Minibinder variants against RNA 2',3'-cyclic phosphodiesterase

The target is RNA 2',3'-cyclic phosphodiesterase from Myxococcota.

Target sequence: MPRLFLGIDLPDEVKLDLQMMSCGIPDARWQQPEQLHLTLHFLGEVDGGDARRSSAALEQLDAPAFDMQLRGAGLFPPRGQPRILWVGVAAPEPVRLVHQRCARILDELGAEREHRKYAPHVTLARFAKTVDPRRVAQWVRGHSLYASASFRVDHVRLYSSVLSQGGPKYRTEAIYPLSG

Starting binder: MPRWRESLLRRADRNVARLGRWLARNYPEYPDPRRPTRRHVLNALSFFPEALEQFDEDEEEERR

The two are predicted to dock like this:
């Protein structure tokens, strides 16, 4: 069964910036450029019928296109043993709106409900259990002022994810335009 | 079948519930339902399979 998620792709020049930053922490598993994205919603493992229903329902998406800028760095969890390193989104209200409009559609299909505020981000790395938290903290401090060029977001993508020996591989299954 | 999937199927419900709450704290980008089911945990681990081993390690350290 495919694993599906809804997300936003990044321009090549932003991916190049992130790739150049993706060093300096031993035992980090850095995302490859092909893996870099902003997740809107995880749909999970779905059968072919549910996949088709989700894909068709998401054609109803009506939300404005907007400009996005990546900004700053952080960790999940924010305290304790770091698991995930990410860069954030400046002025995230437009991407939160797209997330909300997608959530409305997906809720009608029985998607899992989220009770926390959506935190838009781009994952750069996942950490092995052996990672040195001090190196992680140093990296985050060193990139606290990072800001990408602003870029236009004018569509959302439905991705499938297949785990391979080199990590997950993502395939675009559908593209949904934003208005404007 | 991946080993994490077999391991999950064998776990008692109370252990799966603890894992679900642990995932909400440690992998907060994944949805946090108020009452995680086995299906919820299975879907989360399909995106973050390394989390199962990390959970077991954290549980063992707390017992010391």
């Amino acid at each position: 069964m495919p694993r599906l998620f809804l997300g936003i792709d990044l321009p090549d020049e932003v991916k190049l910036d992130l790739q150049m930053m993706s060093c300096g922490i031993p035992d980090a598993r850095w995302q490859q450029p092909e893996q870099l994205h902003l997740t809107l919603h995880f749909l999970g493992e779905v059968d072919g019928g549910d996949a088709r229903r989700s894909s068709a329902a998401l054609e109803q998406l009506d939300a404005p296109a907007f400009d996005m800028q990546l900004r700053g760095a952080g960790l999940f969890p924010p305290r304790g043993q770091p698991r995930i390193l990410w860069v954030g989104v400046a002025a995230p209200e437009p991407v939160r709106l797209v997330h909300q409009r997608c959530a409305r559609i997906l809720d009608e299909l029985g998607a899992e409900r989220e009770h926390r505020k959506y935190a838009p981000h781009v994952t750069l790395a996942r950490f092995a259990k052996t990672v040195d938290p001090r190196r992680v903290a140093q990296w985050v401090r060193g990139h606290s002022l990072y800001a990408s060029a602003s870029f236009r977001v004018d569509h959302v993508r439905l991705y499938s994810s297949v785990l391979s020996q080199g990590g997950p591989k993502y395939r675009t299954e559908a593209i949904y335009p934003l208005s404007g | 079948m991946p080993r994490w999937r077999e391991s999950l199927l064998r776990r008692a419900d109370r252990n799966v519930a603890r894992l679900g709450r642990w995932l909400a704290r440690n992998y907060p980008e994944y949805p946090d339902p108020r009452r995680p089911t086995r299906r919820h945990v299975l879907n989360a681990l399909s995106f973050f399979p390394e989390a199962l081993e990390q959970f077991d390690e954290d549980e063992e350290e707390e017992r010391r």

All structures and outcomes here are computed predictions, and none has been measured experimentally.

1. W22D/N26F/E53Y is made on the starting binder, which serves as the template until a variant outranks it. Binder Trp22 rests against target Arg83, binder Asn26 hydrogen-bonds to the same arginine, and binder Glu53 has no consistent partner. The variant ranks far lower, and its position on the target is uncertain. Removing two partners of Arg83 may be responsible, but the replacements cannot be judged separately.

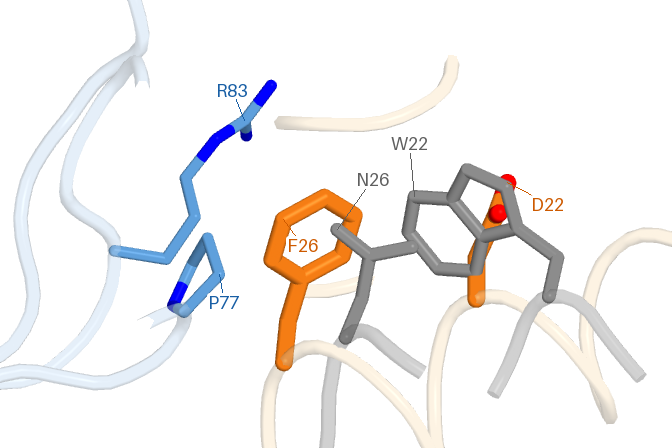
N26F and W22D near target Pro77 and Arg83, with old side chains in gray, new ones in orange and target residues in blue. Here and below, any dashes link polar atoms that lie close in one sampled model; some don't hold up in repeat predictions, and the text doesn't count them.

2. N43H replaces an asparagine in the binder's third helix that lies against target Gly44 and hydrogen-bonds to the backbone of target Glu45. The predicted effect is strongly negative. No reliable complex emerges, perhaps because a rigid histidine ring fits poorly where the smaller amide approaches the target's main chain.

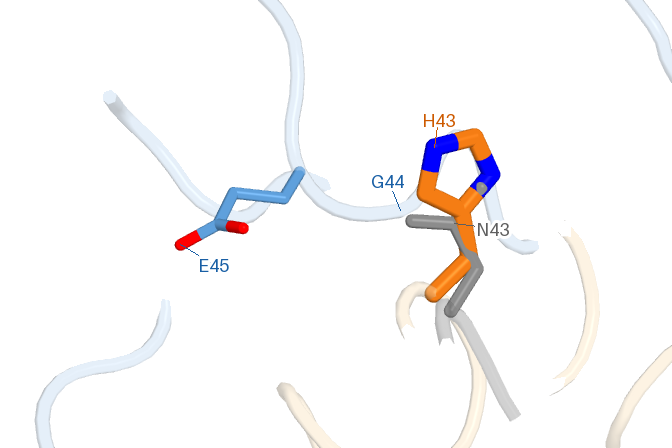
N43H beside target Gly44 and Glu45.

3. R5K/N26W/P28R alters binder Arg5, which forms a salt bridge with target Glu45, and Asn26, the partner of target Arg83. It also replaces binder Pro28, a loop residue that touches target Phe76 and hydrogen-bonds through its backbone to target Arg116. The result is a large predicted loss, with no dependable binding mode. Added bulk or a looser loop could explain it, though neither is isolated.

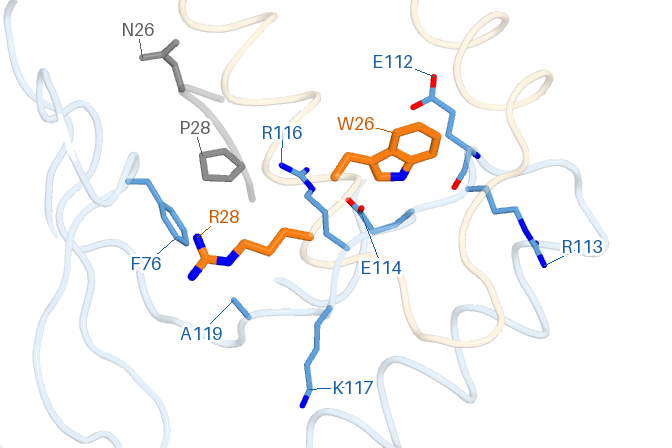
P28R and N26W, overlaid on the template's pose, with target Phe76, Glu114 and Arg116.

4. P31N replaces a binder loop proline that sits against target Phe42. This variant ranks far below the template and cannot be placed reliably. Proline probably supplies both a nonpolar surface for the aromatic ring and a restraint on the loop, which the polar, flexible asparagine would lack.

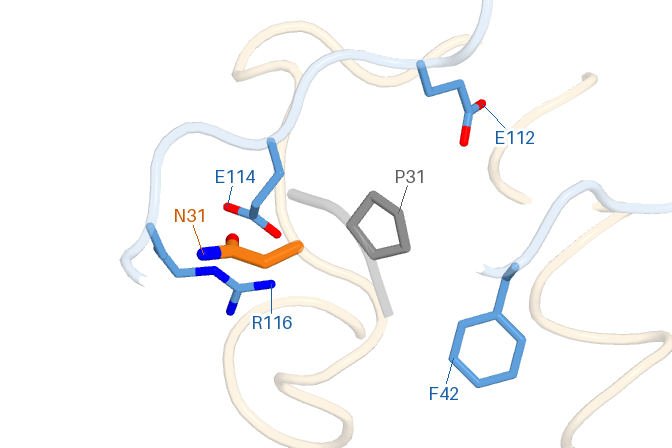
P31N, overlaid on the template's pose, with target Phe42, Glu112, Glu114 and Arg116.

5. R5E/E50D/Q54H changes binder Arg5 and Glu50, which form salt bridges with target Glu45 and Arg126 respectively, and binder Gln54, which touches and hydrogen-bonds to target Arg83. A large predicted loss follows. Binder Glu5 has no stable contact, and Asp50 pairs with target Arg29 instead. Binder His54 keeps the Arg83 interactions and reaches target Lys129 and the Phe127 backbone. Elsewhere, binder Trp22, Ala24 and Phe48 lose contacts with target Arg83, Arg116 and Arg126 respectively. These losses, and possible repulsion between binder Glu5 and target Glu45, may outweigh the additions.

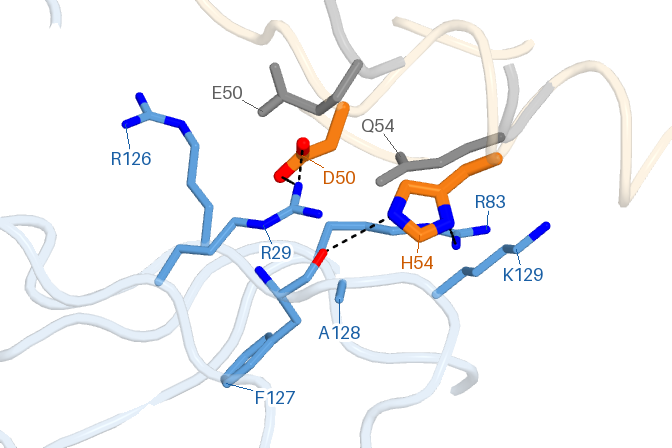
Q54H and E50D with target Arg29, Arg83, Arg126, Phe127 and Lys129.

6. P31F/D32P/F48Y replaces binder Pro31 and Phe48, which both touch target Phe42, with Phe48 also meeting target Arg126. Binder Asp32 lies against target Arg116 and makes a backbone hydrogen bond to target Glu114. The predicted effect is sharply negative, and the bound arrangement is unresolved. Moving the proline along by one position may distort the loop, consistent with P31N, although F48Y could also contribute.

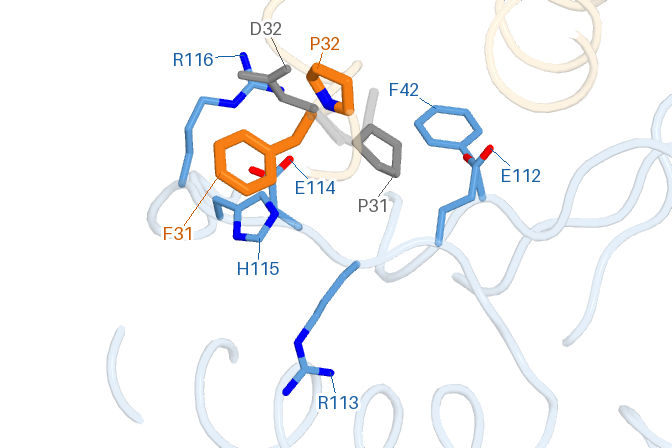
P31F and D32P, overlaid on the template's pose, with target Phe42, Glu114 and Arg116.

7. E29M/H40S/F48T changes binder Glu29, a loop residue that sits among target Phe42, Phe76 and His121 and hydrogen-bonds to the histidine. Binder His40 hydrogen-bonds to target Glu112, while binder Phe48 meets target Phe42 and Arg126. The variant ranks much lower and has no trustworthy placement. Losing polar partners together with aromatic surface is a plausible cause.

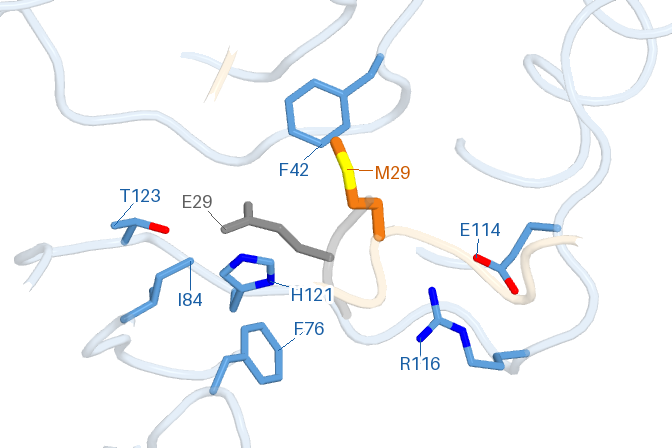
E29M, overlaid on the template's pose, with target Phe42, Phe76, Ile84 and His121.

8. E29A/N43K/S46Q replaces binder Glu29 at the target's aromatic cluster and binder Asn43 beside target Gly44 and Glu45. Binder Ser46 touches target Arg3 and Glu45, and its backbone hydrogen-bonds to that arginine. The predicted loss is large, leaving no clear binding mode. Alanine may underfill the cluster, while the longer side chains may crowd the target strand.

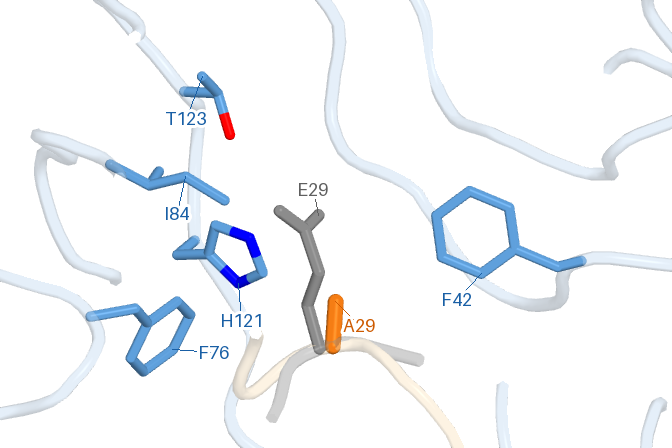
E29A, overlaid on the template's pose, with target Phe42, Phe76 and His121.

9. E29R reverses the charge of the binder residue lying among target Phe42, Phe76 and His121. It ranks far lower, and no new contacts can be assigned reliably. Arginine may be too long for this site, or its charge may be unfavorable near target Arg116.

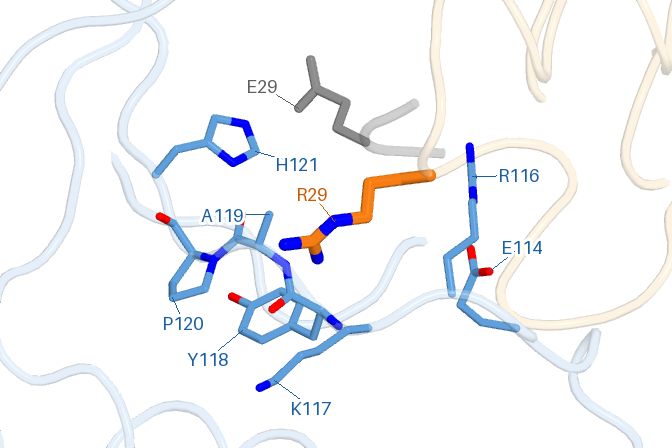
E29R, overlaid on the template's pose, with target Glu114, Arg116, Tyr118 and His121.

10. D32Y replaces the binder loop aspartate that touches target Arg116 and hydrogen-bonds through its backbone to target Glu114. The predicted effect is positive, and this variant becomes the template. The backbone of binder Tyr32 bonds to target Arg116 instead. Binder Asn26 settles against target Arg83, binder Gln54 bonds to the backbone of target Phe127, and the salt bridge to target Lys129 passes from binder Glu57 to Asp58. Binder Ala24 and His40 lose their hydrogen bonds to target Arg116 and Glu112. The gain may reflect a reseating of the binder, since the tyrosine ring has no evident contact of its own.

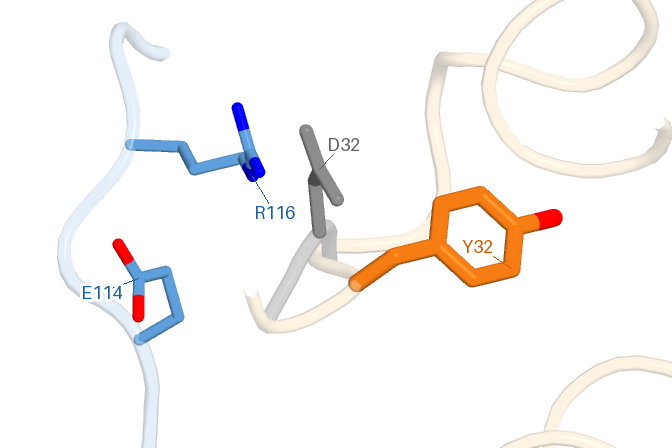
D32Y with target Glu114 and Arg116.

11. R25F/N26W/E50Q changes binder Arg25, which grazes target Pro77, and Asn26, which touches and bonds to target Arg83. It also neutralizes binder Glu50, here paired with target Arg29 and Arg126. The variant falls far lower in rank, with an uncertain position on the target. Glutamine cannot preserve the salt bridges, and tryptophan may be too bulky beside Arg83, so either could contribute.

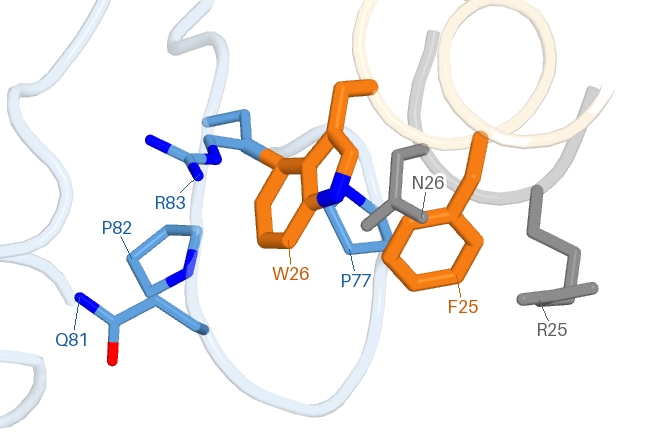
N26W and R25F with target Pro77, Gln81, Pro82 and Arg83.

12. R5K/R25E/E29Q alters binder Arg5, paired with target Glu45; binder Arg25, at the edge of target Pro77; and binder Glu29, among target Phe42, Phe76 and His121. The outcome is a predicted gain, and all three replacements join D32Y in the template. Binder Lys5 keeps the salt bridge, and Glu25 remains peripheral. Binder Gln29 still touches target Phe76 and His121, but loses the Phe42 contact and the hydrogen bond. Binder His40 regains its bond to target Glu112, while binder Phe48 leaves target Ile84 and Arg126, and binder Gln54 loses its bond to target Arg83. A neutral amide may be easier to bury among aromatic rings than a carboxylate, but no single replacement can take the credit.

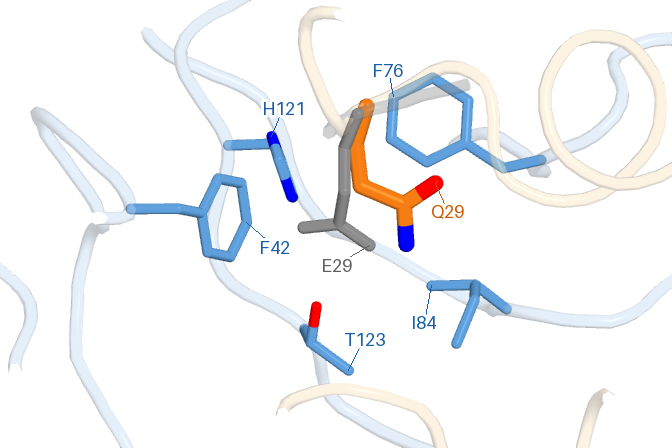
E29Q with target Phe42, Phe76, Ile84 and His121.

13. F47E replaces a phenylalanine in the binder's third helix that nestles among target Arg3, Phe5, Phe42 and Gly44, with its backbone bonded to target Arg126. The predicted effect is strongly negative, and no credible complex remains. Glutamate probably removes extensive ring packing and puts a charge into a largely nonpolar site.

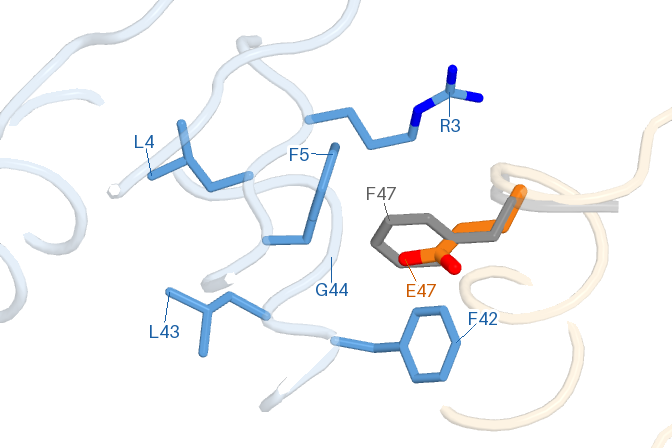
F47E, overlaid on the template's pose, with target Arg3, Phe5, Phe42 and Gly44.

14. L42I changes binder Leu42, in the third helix, which only brushes target Glu45. The result is a large predicted loss. Binder Ile42 has no persistent target contact, and binder His40 loses its bond to target Glu112. These small differences do not explain the size of the loss. Isoleucine branches close to the backbone and might disturb the helix or its internal packing.

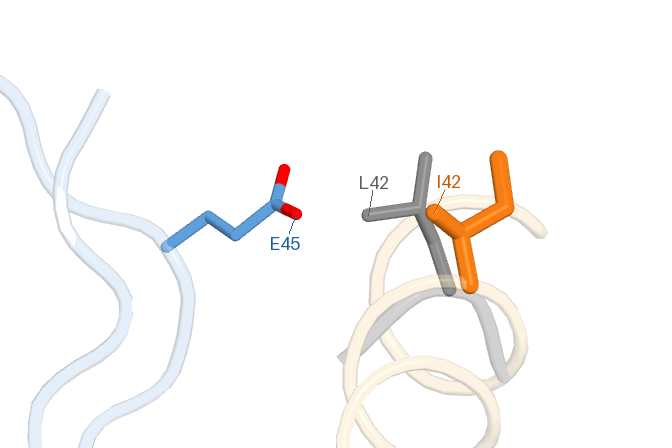
L42I near target Glu45.

15. W22Q/Q29M/Q54Y replaces binder Trp22 and Gln54, both against target Arg83, and binder Gln29, against target Phe76 and His121. The variant ranks lower, so the template is unchanged. Binder Met29 adds contacts with target Phe42 and Ile84. Binder Tyr54 touches target Arg83 and Lys129 and bonds to the target backbone from Phe127 to Lys129, while binder Tyr27, Pro31 and Glu50 also gain interactions. However, binder Gln22 has no steady partner, Asn26 loses its bond to target Arg83, and binder Asp58 loses its salt bridges to target Arg83 and Lys129. The added contacts may not make up for this disruption around Arg83.

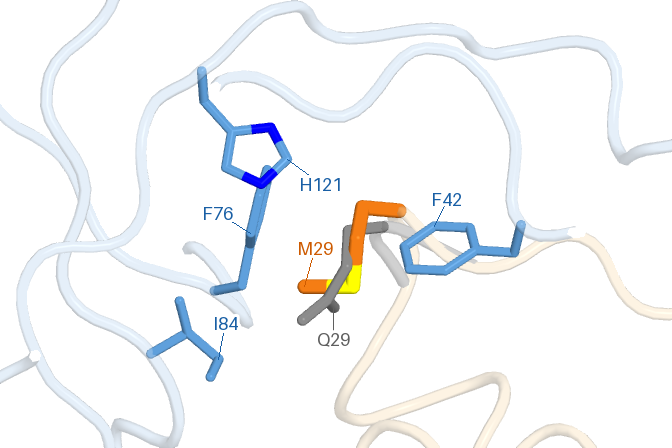
Q29M with target Phe42, Phe76, Ile84 and His121.

The best design overall is variant 12, which carries R5K/R25E/E29Q/D32Y. It ranks far higher than the starting binder, and its interface is predicted with confidence.

Final binder: MPRWKESLLRRADRNVARLGRWLAENYPQYPYPRRPTRRHVLNALSFFPEALEQFDEDEEEERR

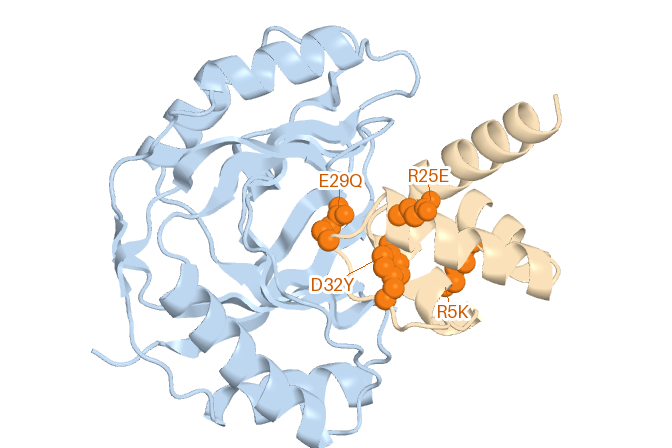
The final complex, with the target in pale blue, the binder in pale orange and side chains that differ from the start as orange spheres.

The predictions favor a binder that covers the target's aromatic surface with nonpolar side chains. Single replacements support keeping binder Phe47 against target Phe5 and Phe42, and binder Pro31 against target Phe42. In the same loop as Pro31, tyrosine is preferred to aspartate at position 32. Glutamine suits binder position 29, beside target Phe76 and His121, although its gain is seen only in combination.

Around this center, the favored design matches the target's charges: binder Lys5 faces target Glu45, binder Glu50 faces target Arg126, and binder Asp58 and Glu61 face target Lys129. Target Arg83 is surrounded by binder Trp22, Asn26, Tyr27, Gln54 and Asp58. Support for these positions comes from modelled contacts and combined replacements, so their individual importance is less certain.

The predictions disfavor glutamate at binder position 47, arginine at 29, asparagine at 31, histidine at 43 and even the conservative isoleucine at 42. Every variant with an aromatic residue at binder position 26 also ranks far lower, though always alongside other replacements. Preserving the existing packing and salt bridges appears preferable to adding contacts at their expense.